A phenylalanine on a surface loop is the landmark of this site on YtxJ, a bacillithiol system redox-active protein from the FCB group.

Target sequence: MSDRVVRLTGLSALDEVIASSSERPVFVYKHSTVCPVSARAADQYHDFADDFADVDEDMDTDPSTPLFTQVMVIENRDLSNEIESRLGIRHESPQLLLLRDGKVTWHASHFSISGKSIKSALED

Starting minibinder, 64 residues: LVRELMSALRNTDDQTITYTLAFIILDAIEEMRAAAGGEEREEVEALLREFIRLANERLRKWDP

In silico complex, binder last:
């Protein structure tokens, strides 16, 4: 897993991440460990997050820098269900959500998760 | 050939076959995209979008 991606394991962490979306874009990635579709999606997402680390060493202080997070669907089922309940997007796995101002402004699942689609969503 | 594989993907009800077909089709379209130029590239991009929509529909039922 990329050093840029923060793993979420509890509801208080989810509250903080949603609140942070008012200050910067926030990605929430739902991952499962045994599905080859998730393996591909994880490579796409982690590679995208790592590219930010390689381009700008001051990224932690830049308020426009996205926050990249991940939840392990099987290991943290209650959290995964709460994400669906709180954000109103039907659960799929793998699934990537982009949050701004506490709302999902873009989401993708399965093969829709790619470096190209993530970049496009962020630039909108 | 790709469209025949997409028809098979639409009609299978087996999890392993669904995953296998989806990756075979994706790999084939990506090779077509790497080889395509000009107008052919837009046609291949449209095919990729069609495949992604089909795959998302067919894969959802096995999401963990």
């Amino acid at each position: 897993m990329s050093d840029r991606v923060v793993r979420l394991t509890g509801l208080s962490a989810l509250d903080e991440v949603i609140a942070s979306s008012s200050e910067r874009p926030v990605f929430v990635y739902k991952h499962s460990t045994v599905c080859p579709v998730s393996a591909r999606a994880a490579d796409q997402y982690h590679d995208f997050a790592d590219d930010f680390a390689d381009v700008d060493e001051d990224m932690d202080t830049d308020p426009s820098t996205p926050l990249f997070t991940q939840v392990m669907v099987i290991e943290n089922r209650d959290l995964s269900n709460e994400i669906e309940s709180r954000l109103g997007i039907r659960h799929e796995s793998p699934q990537l959500l982009l949050l701004r101002d506490g709302k999902v402004t873009w989401h993708a699942s399965h093969f829709s998760i790619s470096g190209k689609s993530i970049k496009s969503a962020l630039e909108d | 050939l790709v469209r025949e594989l997409m028809s098979a993907l639409r009609n299978t009800d087996d999890q392993t076959i669904t995953y296998t077909l989806a990756f075979i089709i994706l790999d084939a379209i990506e090779e077509m995209r790497a080889a395509a130029g000009g107008e052919e590239r837009e046609e291949v991009e449209a095919l990729l979008r069609e495949f992604i929509r089909l795959a998302n529909e067919r894969l959802r039922k096995w999401d963990p």

That phenylalanine, target F111, meets the binder's helices 2 and 3, while the binder's tail, D63 and P64, lies near target S93. All structures and outcomes here are model predictions, untested by experiment. Each round edits the incumbent, the best binder so far, and is compared with it.

## Round 1

Q: Is R53P/L59V predicted to strengthen, weaken or preserve binding?

A: Strengthen it, by this estimate, so it becomes the incumbent. On helix 3, the smaller V59 keeps leucine's packing on target H110 and F111 but leaves V37. Binder N56 trades a hydrogen bond to target H110 for one to the F111 backbone, perhaps a better fit. Position 53 has no lasting target contact, and neither edit can be credited alone.

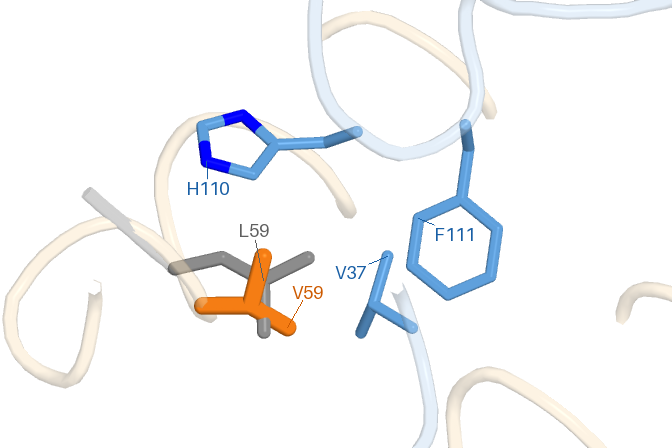
L59V beside target V37, H110 and F111, with the old side chain gray, the new one orange and target residues blue. Dashes in these pictures mark polar contacts in a single prediction; some don't hold up in repeat predictions, and the text doesn't count them.

## Round 2

Q: Is I52L/N56H/R60Q predicted to be favourable or unfavourable for binding?

A: Strongly unfavourable. Along helix 3, L52 loses target S112, and neutral Q60 gives up the salt bridge to target E92. H56 hydrogen-bonds to target E92 and H110 instead of S112 and the F111 backbone. The new bonds apparently cannot replace the old.

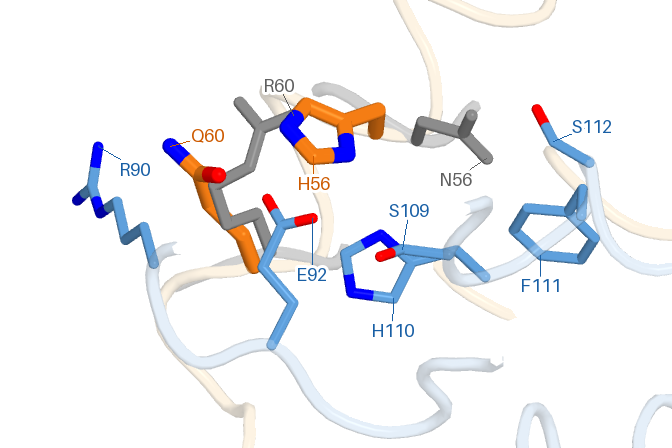
N56H and R60Q near target E92, H110, F111 and S112.

## Round 3

Q: Does the E31K/E42R variant lose predicted affinity?

A: No, affinity is about preserved, and the incumbent stays. These charge reversals, on helices 2 and 3, make no steady target contact before or after, which probably explains the tolerance.

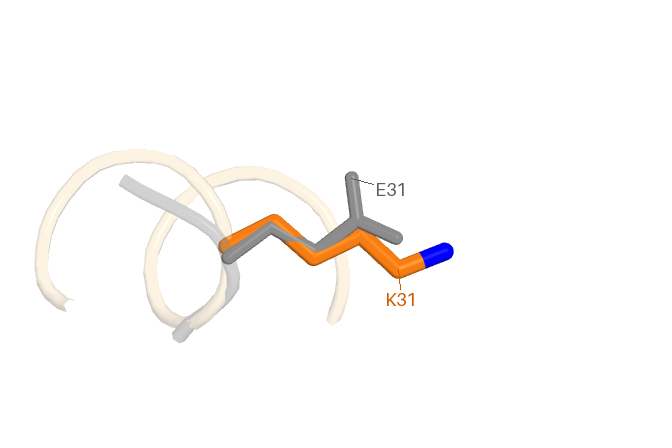
E31K, with no target residue close enough to draw.

## Round 4

Q: Is F23Y/E45Q expected to bind more tightly than the incumbent?

A: No, less tightly. On helix 2, F23 rests against target P36, V37, R40 and F111. Tyrosine adds a hydrogen bond to the P36 backbone but loses V37. On helix 3, Q45 forfeits a salt bridge to target K116. Either loss could matter.

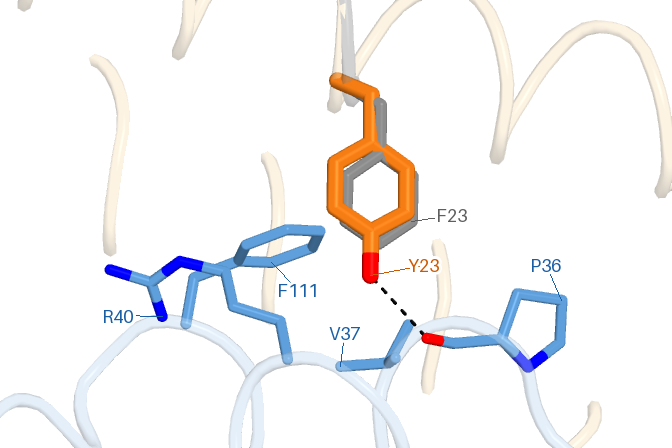
F23Y among target P36, V37, R40 and F111.

## Round 5

Q: Does F23E/I52F/P64I weaken or strengthen the binder's modelled grip?

A: It weakens it greatly. E23 forms a salt bridge with target R40 but abandons all the ring's packing, probably a poor trade on a largely nonpolar patch. F52 still touches target F111 and S112. In the tail, I64 adds backbone hydrogen bonds but no longer packs against target S32, C35 or S93.

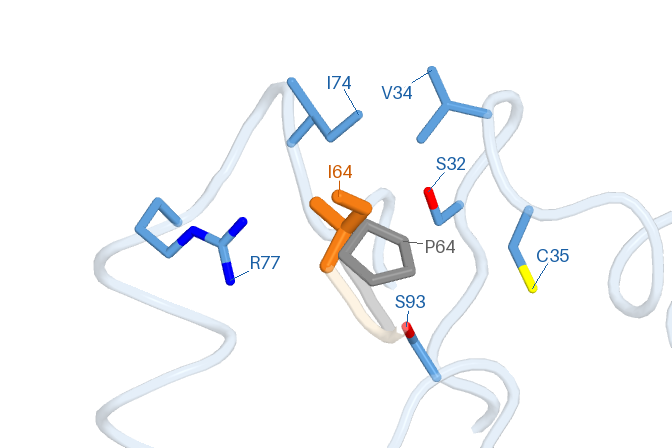
P64I near target S32, V34, C35, I74, R77 and S93.

## Round 6

Q: Should F23Y/E45L/D63E be considered a predicted gain-of-binding variant?

A: No, it loses binding heavily, and no reliable bound arrangement emerges. In the incumbent, D63 hydrogen-bonds to target H110 and the S93 backbone. Glutamate may be too long for that spot, and leucine cannot keep E45's salt bridge, but the new contacts are unknown.

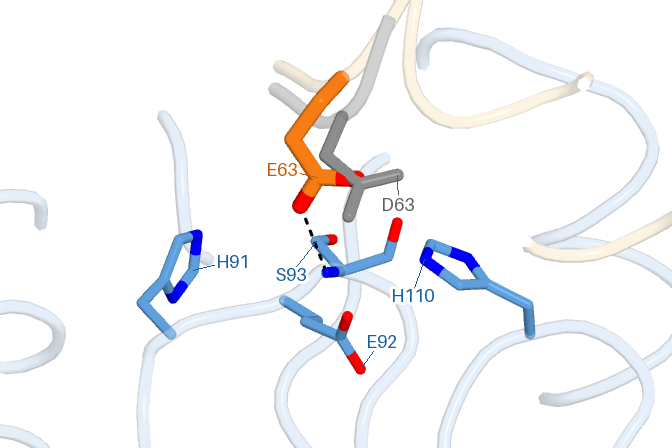
D63E with target H91, E92, S93 and H110.

## Round 7

Q: What is the best estimate for Y19W/L26I/E45P: stronger, weaker or preserved binding?

A: Weaker, by this estimate. On helix 2, W19 keeps target P36 but loses V37, while I26 only grazes target R40 and F111, where leucine packed. Shape seems to matter as well as hydrophobicity. P45 also removes the salt bridge to target K116.

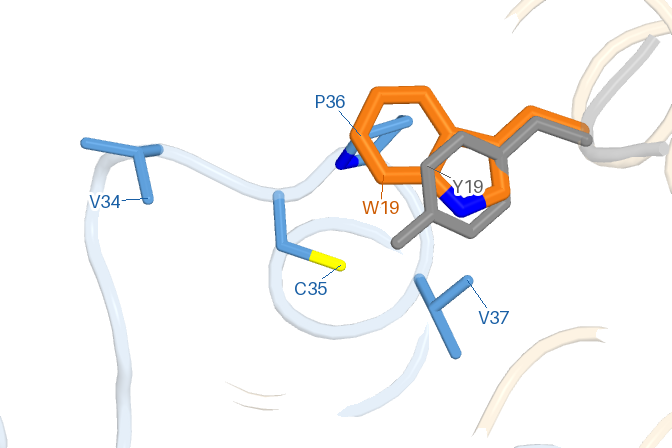
Y19W near target V34, C35, P36 and V37.

## Round 8

Q: Is N56Q/P64W favourable or unfavourable for computed binding?

A: Very unfavourable, and the binder cannot be placed with confidence. Glutamine may overshoot N56's hydrogen bonds to target F111 and S112, or tryptophan may crowd proline's niche by target S32 and I74. Both explanations remain guesses.

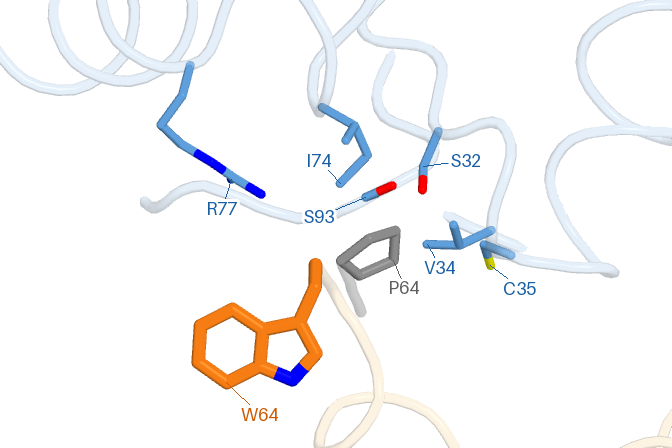
P64W with target S32, V34, C35, I74, R77 and S93.

## Round 9

Q: Is Y19F/F23W/L26F predicted to lose affinity?

A: Yes, affinity is lost. F19 slips off target P36, and W23 leaves both P36 and V37. F26 keeps leucine's partners, target R40 and F111. More aromatic bulk on helix 2 thus covers less of the P36 and V37 patch, a plausible cause.

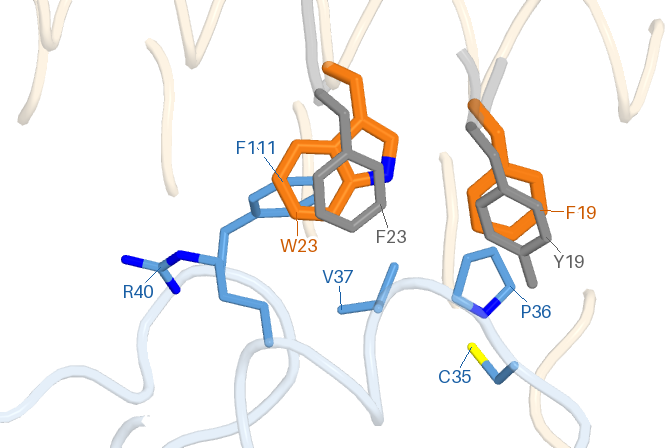
F23W and Y19F beside target P36, V37, R40 and F111.

## Round 10

Q: Does L26Q/P64E bind more tightly than the incumbent in the model?

A: No, about as tightly, so it is not kept. Q26 still packs on target F111 and hydrogen-bonds to R40, which also gains a salt bridge from binder D27. E64 pairs with target R77 but stops packing on C35 and S93. The polar gains may simply offset lost packing.

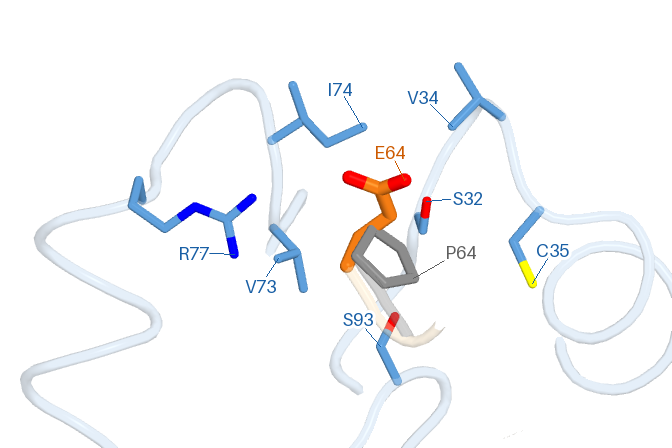
P64E near target S32, V34, I74 and R77.

## Round 11

Q: Is Y19M/F23Y/R60M expected to weaken or strengthen the grip?

A: Weaken it. M19 retains target P36 and V37. Y23 again bonds to the P36 backbone, but packs against neither residue. Uncharged M60 cannot form the salt bridge to target E92, so both packing and charge pairing may contribute.

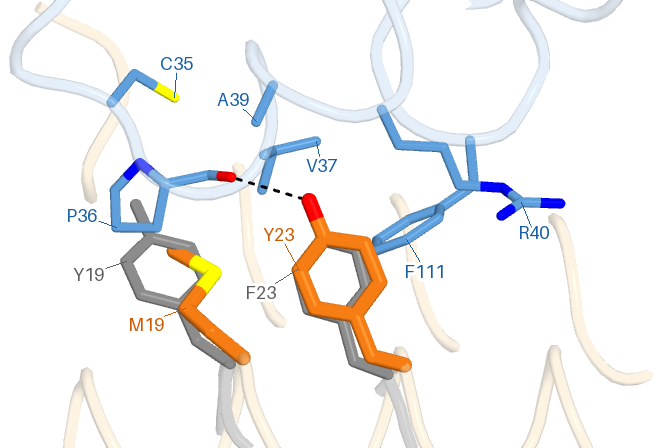
F23Y and Y19M near target P36, V37, R40 and F111.

## Round 12

Q: Should R33L/L48K/R58Q count as a computed gain of binding?

A: Yes, it gains binding and becomes the incumbent. On helix 2, R33 sits near the likewise positive target K116, and leucine may relieve that repulsion. Positions 48 and 58, on helix 3, have no lasting target contact either way, though indirect effects remain possible.

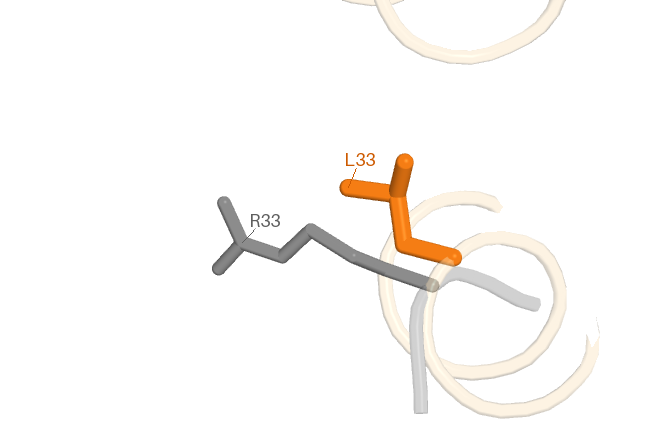
R33L, with no target residue near enough to show.

## Round 13

Q: Is V59E/D63Q/P64A estimated to strengthen, weaken or preserve binding?

A: Weaken it, by a large margin. In this incumbent V59 touches target V37, H110 and F111; E59 loses F111 and puts a charge beside nonpolar V37. Q63 keeps both hydrogen bonds but stops packing on target S93. A64 packs only on target I74, losing S32, V34 and S93. Thinner packing may be the shared cost.

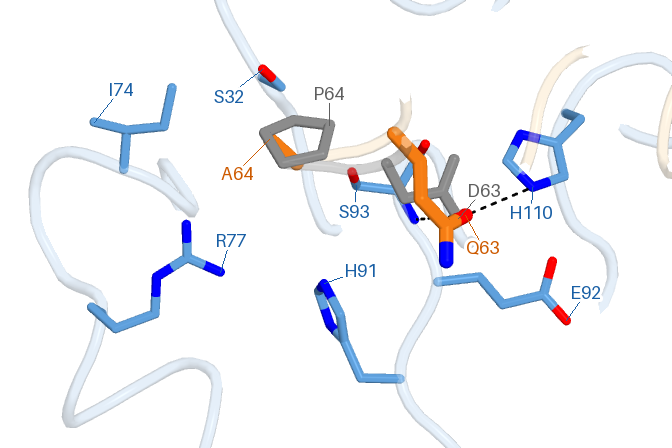
P64A and D63Q near target S32, I74, E92, S93 and H110.

## Round 14

Q: Does the model find T16V/A28N/Q58K favourable or unfavourable for binding?

A: Neither; it looks neutral, and the incumbent stays. Positions 16 and 28 on helix 2 and 58 on helix 3 stay out of steady contact with the target. Binder F23 loses target V37 without evident cost, so that contact alone may not be decisive.

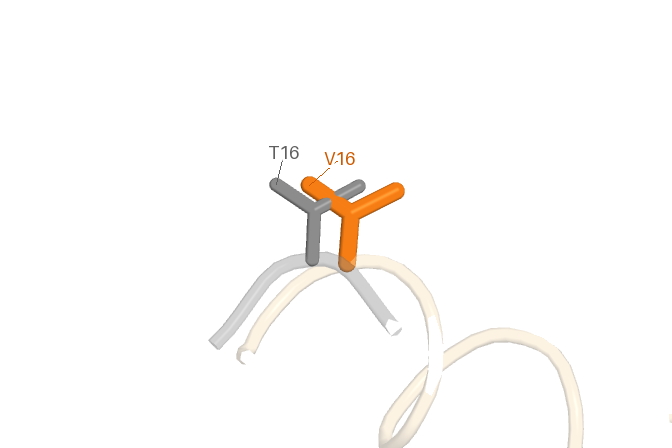
T16V, with no target residue within drawing range.

## Round 15

Q: Does L26F/D63N lose modelled affinity?

A: Yes, a great deal. F26 still packs on target R40 and F111. N63 removes a like charge near target E92 and bonds to the H91 and S93 backbones, but loses H110, while binder P64 leaves target I74. The aspartate's hold on H110 may outweigh its repulsion, although L26F could contribute.

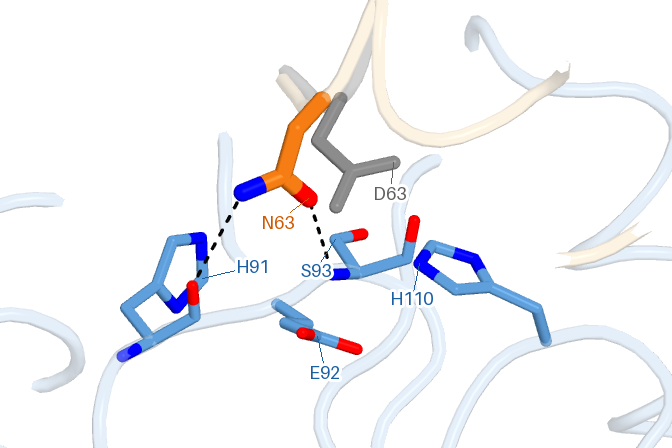
D63N beside target H91, E92, S93 and H110.

## Round 16

Q: Is I52V/V59T/P64D predicted to bind more tightly than the incumbent?

A: Yes, more tightly, and it is kept. The smaller V52 retains target F111 and S112, while T59 touches only V37. D64 gives up target V34 and the bond to H91, but still packs on S32 and I74, hydrogen-bonds to S32 and makes backbone hydrogen bonds with R77 and S93. This polar anchoring may explain the gain, though no edit is tested alone.

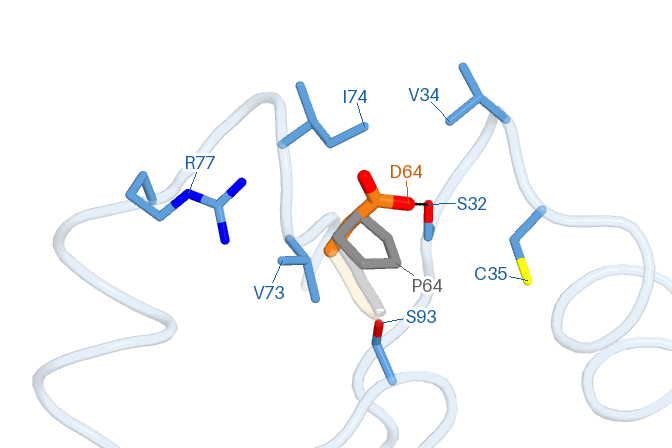
P64D near target S32, I74, R77 and S93.

## What the target wants

The best design comes from round 16. It carries R33L/L48K/I52V/R53P/R58Q/L59T/P64D relative to the start and is predicted to bind far better, with a confidently modelled interface.

Final sequence: LVRELMSALRNTDDQTITYTLAFIILDAIEEMLAAAGGEEREEVEALKREFVPLANEQTRKWDD

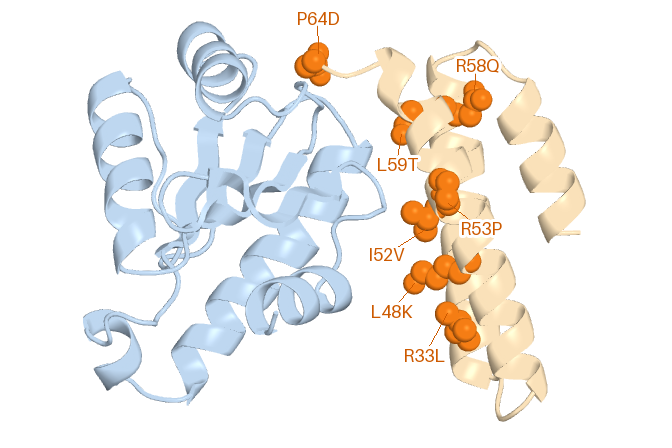
The final complex, target pale blue and binder pale orange, with side chains that differ from the start as orange spheres.

Because edits always come in groups, preferences at single positions are inferences. The predictions favour a nonpolar cradle for target F111, built from binder A22, F23, L26, V52 and A55, with Y19 and F23 covering target P36 and V37. Position 26 may also accept glutamine, and 59 suits a small branched side chain.

Around this core, they favour binder N56 bonding to target S112 and the F111 backbone, a positive R60 opposite target E92, and D63 bonding to target H110 and the S93 backbone. At 64, acidic residues appear tolerated or helpful, with aspartate reaching target S32.

The predictions argue against replacing binder F23, N56, R60 or D63, even with close relatives, since every variant that does so fares worse. They also discourage removing the charge at binder 45, placing a bulky nonpolar residue at 64, and leaving a positive charge at 33 near target K116.